# Reading a nanobody interface on a DUF3010 protein

The target is a DUF3010 family protein from Pseudomonadota bacteria, or possibly one domain of it. The binding site brings together strands, neighboring loops and the end of the C-terminal helix, mixing acidic and hydrophobic side chains.

Target sequence: MVVLGVEFSASDMNYVAIRSDGNSYEIMTSNRMTLGGTRDRNALVAFQDAVKAVLNDVDPDILAIKGKPESGKMQAGAASLKMEAILLANTPCAADFVSGQRINQTDDEAPSLYAYLQPALRAAIAAFRREIG

The binder is a 122-residue nanobody, which starts as: EVQVVESGGGLVQPGGSLRLSCAASGFTSDTKVLLMGWYRQAPGNQHERVAIIFRGGVAIYPDSVKGRFTISRDNAKNTGYLQMNSLKSEDTAVYYCATPSSSPGEELERYWGQGTQVTVSS

A model of the two together, with the target as the first chain:
């Protein structure tokens, strides 16, 4: 089972793909990609092309996205919402929107990953554990 | 529509054996069946996971059934089996098959059957 975990932060999409067939997982790929502008056609197309490339390379069974509020004081910014829309429009599989609470209850950590990639890893693990539960 | 049908339940004495079957059908060509799982629920209890098999054929069991139950699947079909050996009175429950699936642009879906009764009684 392949799970692509995603966390949007400001103008960045942080992602970690895991593969698991049981009690353990391995990291397939991880990186950060940036939306260069929220109203720039070339920036939006470039982000979409990068997203399509990652999705084709990973071929995920589940897209695990850290959920963000769309309204209120903690609402997601315009860049995050536009990156999420581009990702969802191109997904080859079902999406699981993982709450911040589920991520915080996932205490897994990969020492080989930068700190800013750990929320995406935890989203992927949380979604995997929910499907096997 | 997707359908999941369990069969093979019944009444058996302690130490006996049963084989449960799960037939799943109605999937579209763009749907990935992620795993097949067997779950059970006794009266007054929450459901318990008793076996999972992934698309790659790896199986997981809780300690309560490990070594007594074996899950398998037909490579060509969305059909799964649960071989239950050395049955105990504690195994008495309704057994459910579940098939989580993933398709583009949809939420994750888990399809359940109606269940099959297993009763272990002397």
């Amino acid at each position: 089972m392949v799970v692509l975990g995603v966390e949007f932060s400001a103008s960045d999409m942080n992602y970690v793909a895991i593969r698991s067939d049981g009690n353990s997982y391995e990291i397939m790929t991880s990186n950060r990609m940036t939306l260069g502008g929220t109203r720039d056609r070339n920036a939006l197309v470039a982000f979409q092309d990068a997203v399509k490339a990652v999705l084709n390379d990973v071929d995920p069974d589940i897209l695990a996205i850290k959920g963000k509020p769309e309204s209120g004081k903690m609402q997601a910014g315009a860049a995050s919402l536009k990156m999420e829309a581009i990702l969802l429009a191109n997904t080859p599989c079902a999406a699981d929107f993982v709450s911040g609470q589920r991520i915080n209850q996932t205490d897994d950590e990969a020492p080989s990953l930068y700190a800013y990639l750990q929320p995406a890893l935890r989203a992927a693990i949380a979604a995997f554990r929910r499907e096997i539960g | 529509e997707v359908q999941v049908v369990e069969s093979g339940g019944g009444l058996v004495q302690p130490g006996g054996s049963l084989r449960l079957s799960c037939a799943a059908s109605g999937f579209t060509s763009d749907t990935k069946v992620l795993l097949m799982g067997w779950y059970r629920q006794a009266p007054g209890n929450q459901h318990e996971r008793v076996a999972i098999i992934f698309r790659g054929g790896v199986a997981i069991y809780p300690d309560s059934v490990k070594g007594r139950f074996t899950i398998s699947r037909d490579n060509a079909k969305n059909t799964g089996y649960l071989q239950m050996n050395s049955l105990k009175s504690e195994d008495t429950a309704v057994y459910y098959c579940a098939t989580p699936s993933s398709s583009p642009g949809e939420e994750l879906e888990r399809y359940w059957g109606q269940g099959t009764q297993v009763t272990v009684s002397s």

All structures and outcomes here are computed predictions rather than measurements, and real binding may differ. Numbering runs sequentially along each chain, not by an antibody scheme. Each variant is built on the running best, initially the starting design, and compared with it.

## 1. Ser102Ala

Ser102, in the binder's CDR3 loop, hydrogen-bonds to the backbone of the target's Asp61 and Ala94. Is predicted binding weaker or stronger with Ser102Ala?

Weaker. Alanine only grazes Ala94, and although the loop finds other backbone bonds, the binder's Ser103 loses its own to Ala94. The missing hydroxyl is the likely cost, so serine stays.

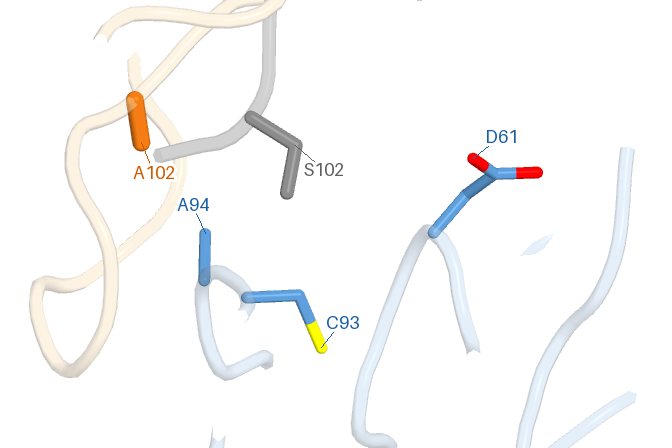
Ser102Ala, with the old side chain in gray, the new one in orange and target residues Asp61, Cys93 and Ala94 in blue. Only one of the repeated predictions is pictured each time, with dashes for its possible hydrogen bonds; a bond that most other predictions lack is treated as absent in the text.

## 2. Phe54Leu and Pro104Met

Phe54 in CDR2 nestles among the target's Met1, Asp21, Gly22, Phe128 and Ile132, while Pro104 in CDR3 rests against target Pro92. How does Phe54Leu with Pro104Met look for binding?

Poor: predicted binding deteriorates sharply. The binder cannot be placed reliably, leaving no new contacts to interpret. Losing the aromatic ring, the proline's stiffness or both could be responsible, and neither change is kept.

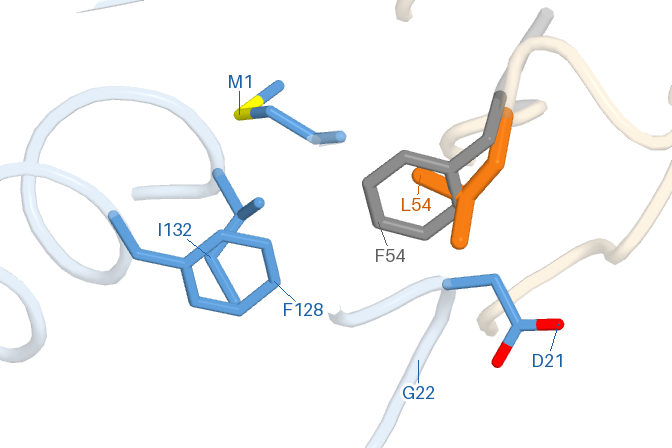
Phe54Leu, laid onto the earlier design's pose, with target Met1, Asp21, Gly22, Phe128 and Ile132.

## 3. Val58Arg and Pro100Leu

Val58 in CDR2 touches the target's Asp21, and Pro100 in CDR3 just reaches Glu131 on the target helix. Should Val58Arg with Pro100Leu count as a downgrade from the running best?

No, it is a predicted upgrade, and both changes carry forward. Arg58 still lies against Asp21, while Leu100 makes fuller contact with Glu131. The binder's Arg110 gains a salt bridge to Glu131, though its Arg55 loses one to target Asp61. A closer fit along the helix may explain the gain, but neither change can be credited alone.

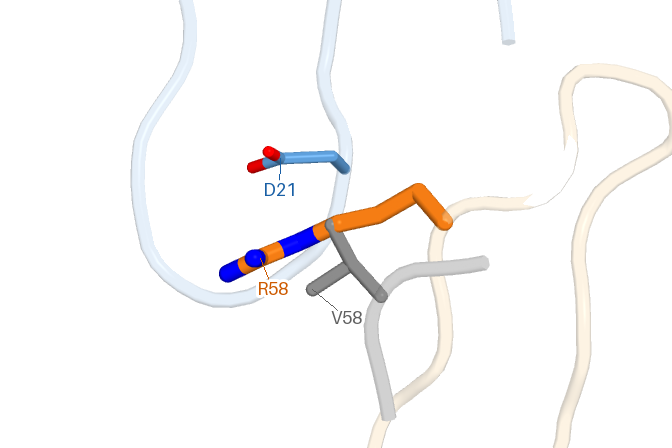
Val58Arg beside the target's Asp21.

## 4. Ser103Arg and Glu106Ser

In CDR3, Ser103 and Glu106 form backbone-to-backbone hydrogen bonds with the target's Ala94 and Ala95, respectively. Is binding impaired by Ser103Arg and Glu106Ser?

Not at all; it is predicted to be enhanced, and this variant becomes the running best. Both bonds persist, so the contacts don't explain the gain. One possibility is that a more positive loop suits this acidic site.

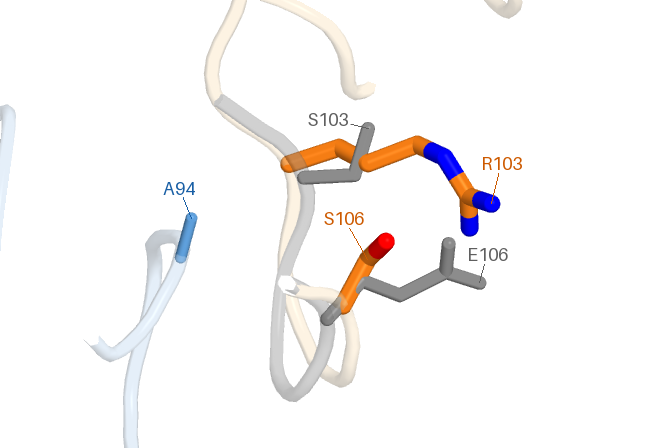
Ser103Arg and Glu106Ser, shown with the target's Ala94.

## 5. Leu35Met and Pro104Met

Leu35 in CDR1 leans on the target's Met1 and Ile132, and Pro104 still meets target Pro92. Do Leu35Met and Pro104Met reduce the binder's predicted affinity?

Yes, greatly, and both are dropped. The methionines keep the same partners, but the binder's Arg103 and Ser106 lose their backbone bonds, and its Lys32 loses a salt bridge to target Asp59. Proline may hold CDR3 in shape for backbone pairing, although Leu35Met could share the blame.

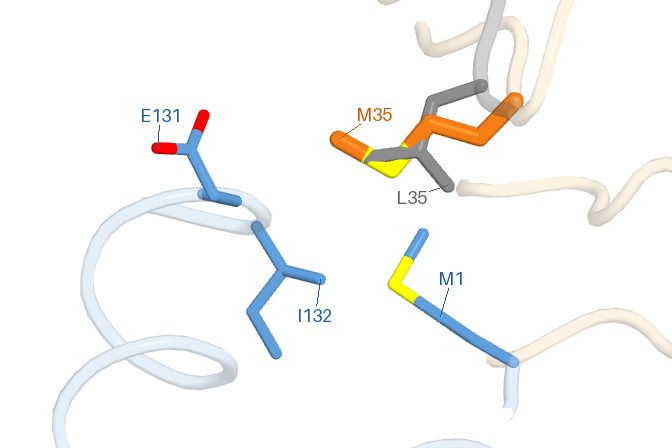
Leu35Met near the target's Met1, Glu131 and Ile132.

## 6. Leu100Ile and Ser106Phe

The binder's Leu100 sits against target Glu131, and its Ser106 pairs with the backbone of target Ala95. Weaker or stronger: the binder with Leu100Ile and Ser106Phe?

Much weaker in the prediction, so the running best stands. Both contacts survive, and the loss of Lys32's salt bridge to target Asp59 offers only a partial explanation. A branch nearer the backbone at 100 or a bulky ring at 106 might strain the loop.

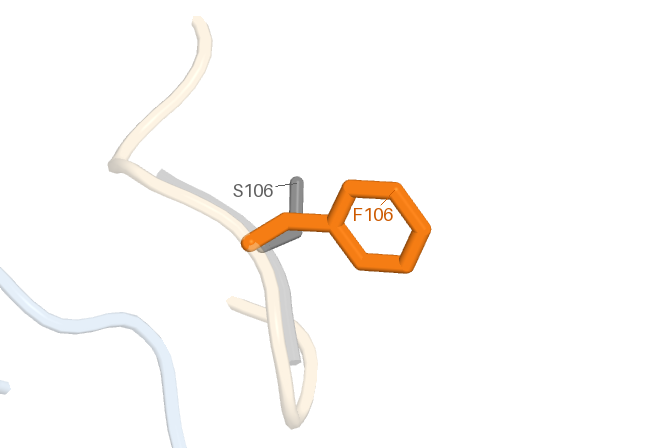
Ser106Phe, with no target residue close enough to be drawn.

## 7. Phe54Gln and Leu108Ile

Phe54 now contacts the target's Met1, Asp21, Phe128 and Ile132. Leu108 in CDR3 lies across target Ile62, Ala94, Asp96 and Glu131. How do Phe54Gln and Leu108Ile look for binding?

Poor, with a large predicted decline, and neither is retained. Gln54 hydrogen-bonds to the backbone of Met1 and Asp21 but gives up Phe128 and Ile132, while Ile108 loses only Asp96. The new polar bonds probably cannot replace the ring's hydrophobic contact, though the two effects are entangled.

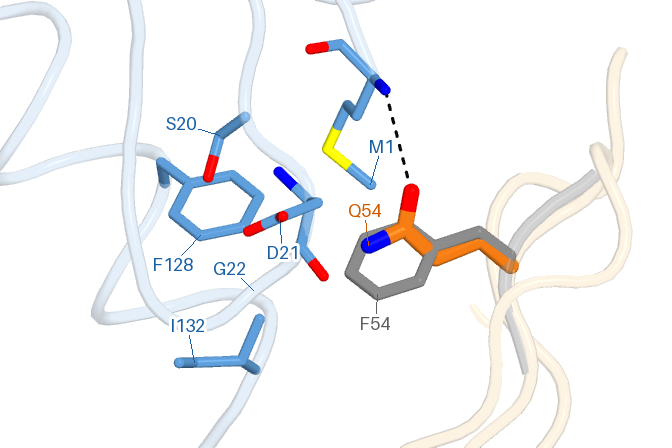
Phe54Gln among the target's Met1, Asp21, Gly22, Phe128 and Ile132.

## 8. Arg58Gly

In the running best, Arg58 both touches the target's Asp21 and forms a salt bridge with it. Would Arg58Gly be a downgrade?

No, a computed upgrade, and it becomes the running best. Gly58 hydrogen-bonds to Asp21 through its backbone, while the binder's Phe54 and Ile60 pick up target Gly22 and Asn23, respectively. Removing the side chain seems to let CDR2 settle against this target loop, which may be worth more than a salt bridge from a flexible arginine.

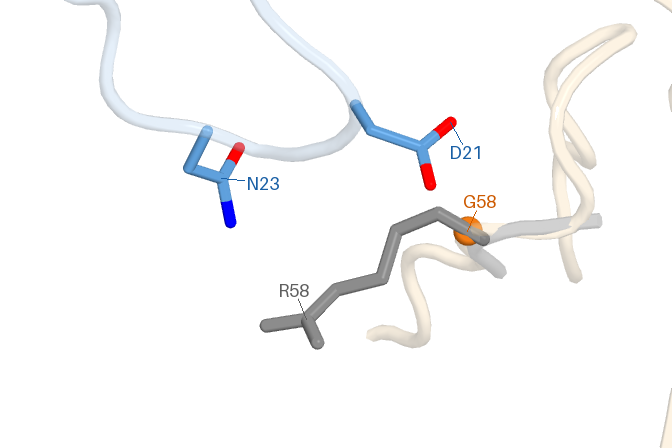
Arg58Gly beside the target's Asp21 and Asn23.

## 9. Gly58His and Leu100Asp

Gly58 has its backbone bond to target Asp21, and Leu100 rests on target Glu131. Is binding impaired by Gly58His with Leu100Asp?

Yes, modelled binding is severely impaired, and the pair is discarded. Asp100 puts a negative charge beside Glu131, which loses its salt bridge with the binder's Arg110. His58 still engages Asp21, but CDR2's contacts through Phe54 to Gly22 and Ile60 to Asn23 disappear. Charge repulsion and renewed bulk may both contribute.

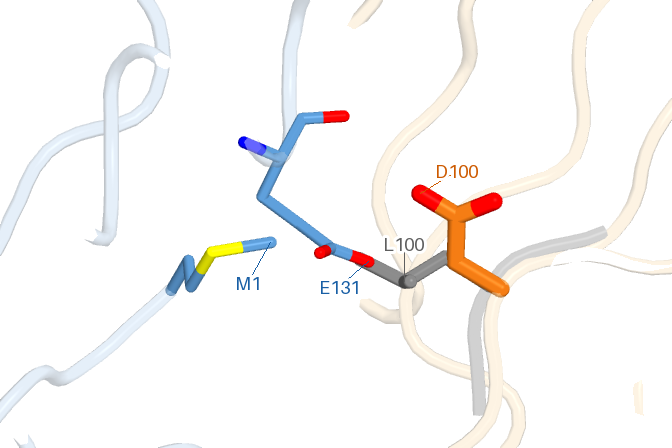
Leu100Asp near the target's Met1 and Glu131.

## 10. Phe54Leu

Phe54 spans the target's Met1, Asp21, Gly22, Phe128 and Ile132. Does Phe54Leu on its own reduce the expected affinity?

Yes, it does, so phenylalanine stays. Leucine keeps Met1, Asp21 and Phe128 but misses Gly22 and Ile132, and the binder's Gly58 loses its bond to Asp21. Being hydrophobic is apparently not enough here: the side chain also needs the breadth to reach from loop to helix.

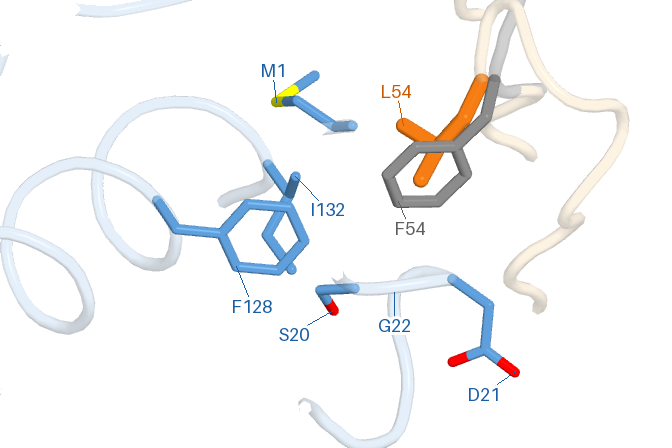
Phe54Leu with the target's Met1, Ser20, Asp21, Gly22, Phe128 and Ile132.

## 11. Phe54Lys

The same ring has both acidic Asp21 and hydrophobic Met1, Phe128 and Ile132 as target neighbors. Is binding weaker or stronger with Phe54Lys?

It is predicted to be far weaker, and the change is set aside. No dependable bound arrangement emerges. Burying a charge in this largely nonpolar patch probably costs more than any attraction to Asp21 could return.

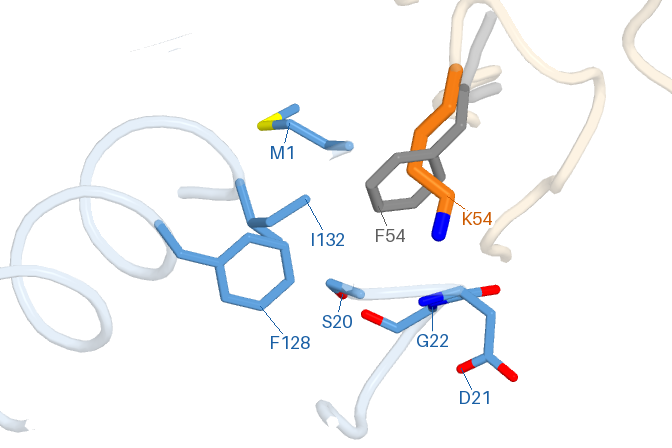
Phe54Lys, shown with the target's Met1, Asp21, Gly22, Phe128 and Ile132.

## 12. Ser102Tyr

Ser102's hydroxyl still bonds to the target backbone at Asp61 and Ala94. What is the outlook for Ser102Tyr?

Poor: computed binding deteriorates greatly, and serine remains. Tyrosine lies against target Asp61 and Cys93 without those hydrogen bonds, and the binder's Leu34, Leu35 and Phe54 all lose some packing. Taken with the alanine variant, this suggests the position needs a hydroxyl on a short side chain.

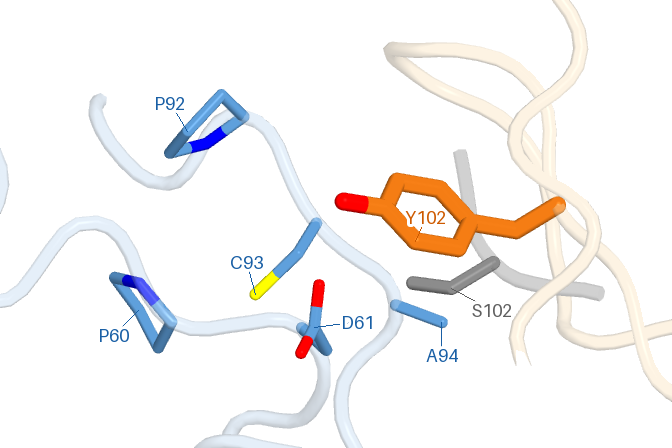
Ser102Tyr among the target's Pro60, Asp61, Pro92, Cys93 and Ala94.

## 13. Phe54Gln and Ser106Thr

Phe54 covers the patch around target Met1 and Phe128, while Ser106 pairs with target Ala95. Should Phe54Gln with Ser106Thr be considered a downgrade?

Yes, a large predicted one, so neither change carries forward. Thr106 preserves the backbone bond. Gln54 bonds to the backbone of target Asp21 and touches Ile132, but leaves Met1, Gly22 and Phe128. Given the other variants at 54, the lost ring is the likelier cause, though threonine is not tested alone.

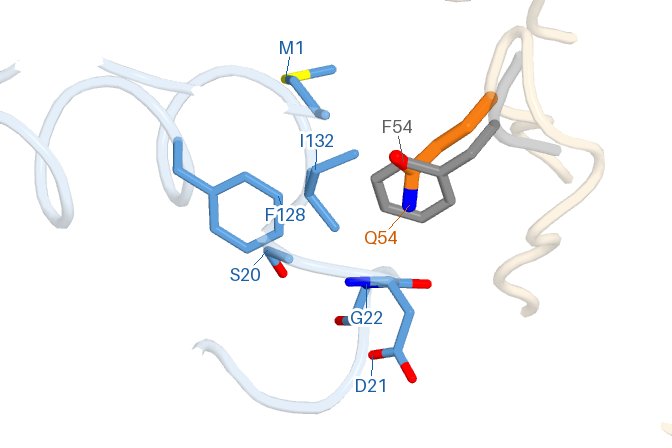
Phe54Gln near the target's Met1, Ser20, Asp21, Gly22, Phe128 and Ile132.

## 14. Gly105His

Gly105 in CDR3 only brushes the target's Thr91 and Cys93. Does Gly105His impair binding?

Yes, predicted binding is impaired, and glycine is kept. His105 gains packing and a backbone bond with target Pro92, but the binder's Leu34, Gly58 and Leu100 lose their links to target Ile62, Asp21 and Glu131, respectively. The local gain may come at the price of shifting the binder elsewhere.

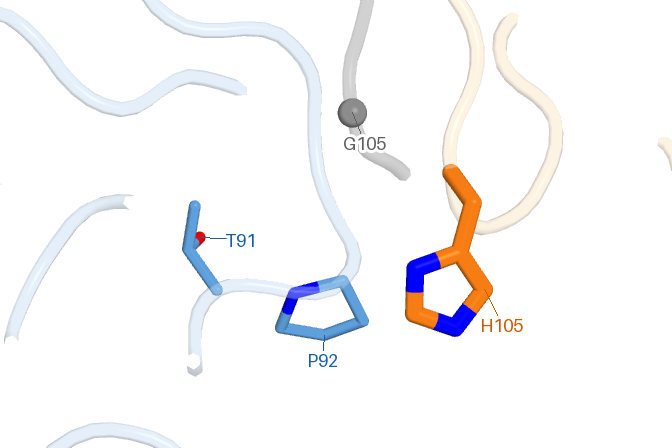
Gly105His beside the target's Thr91 and Pro92.

## 15. Leu34Asn

Leu34 in CDR1 fits against the target's Met1, Asp61 and Ile62. Does Leu34Asn reduce the binder's predicted affinity?

Yes, by a wide margin, so leucine stays. Asn34 hydrogen-bonds to Asp61's backbone but abandons Met1 and Ile62, and the binder's Lys32 loses its salt bridge with Asp61. A polar bond again appears to be a poor trade for hydrophobic packing.

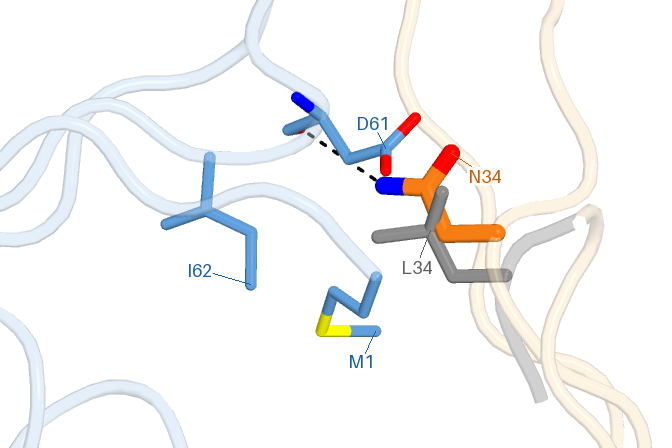
Leu34Asn with the target's Met1, Asp61 and Ile62.

## What this target wants from a binder

The best design overall is variant 8, carrying Val58Gly, Pro100Leu, Ser103Arg and Glu106Ser relative to the start. It is predicted to bind far better than the starting design, with a confidently modelled interface.

Its sequence is: EVQVVESGGGLVQPGGSLRLSCAASGFTSDTKVLLMGWYRQAPGNQHERVAIIFRGGGAIYPDSVKGRFTISRDNAKNTGYLQMNSLKSEDTAVYYCATLSSRPGSELERYWGQGTQVTVSS

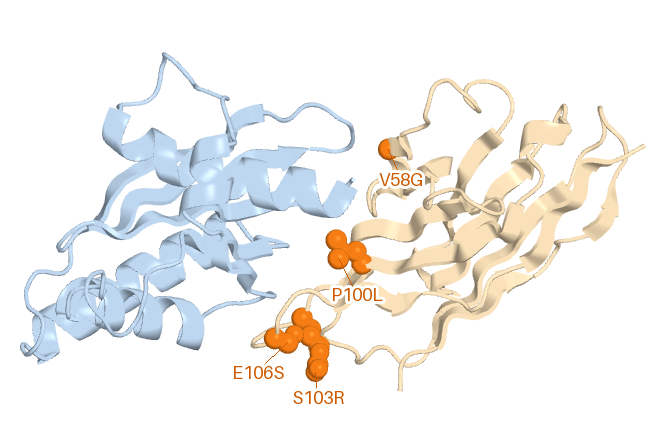
The final complex, with the target in pale blue, the binder in pale orange and side chains that differ from the start as orange spheres.

The predictions favor hydrophobic cover for the target's Met1, Ile62, Phe128 and Ile132. That means a broad aromatic ring at binder position 54 and leucine at 34, supported by Leu35 and Leu108, which are changed only in combination. They also favor small residues where the chains appear to approach closely: glycine at 58 and 105, and serine at 102 to bond with the target backbone.

In the favored design, binder positions 103 and 106 pair backbone to backbone with target Ala94 and Ala95, perhaps steadied by Pro104. The binder's Lys32, Arg55 and Arg110 meet the target's acids, and Leu100 rests on Glu131. Leu100, Arg103 and Ser106 each arrive as part of a pair, so their individual value is uncertain.

The predictions argue against smaller, polar or charged replacements for Phe54, a polar residue at 34, added bulk at 58, 102 or 105, and probably an acid facing target Glu131. They also show that a new hydrogen bond is no guarantee of improvement when the packing around it is lost.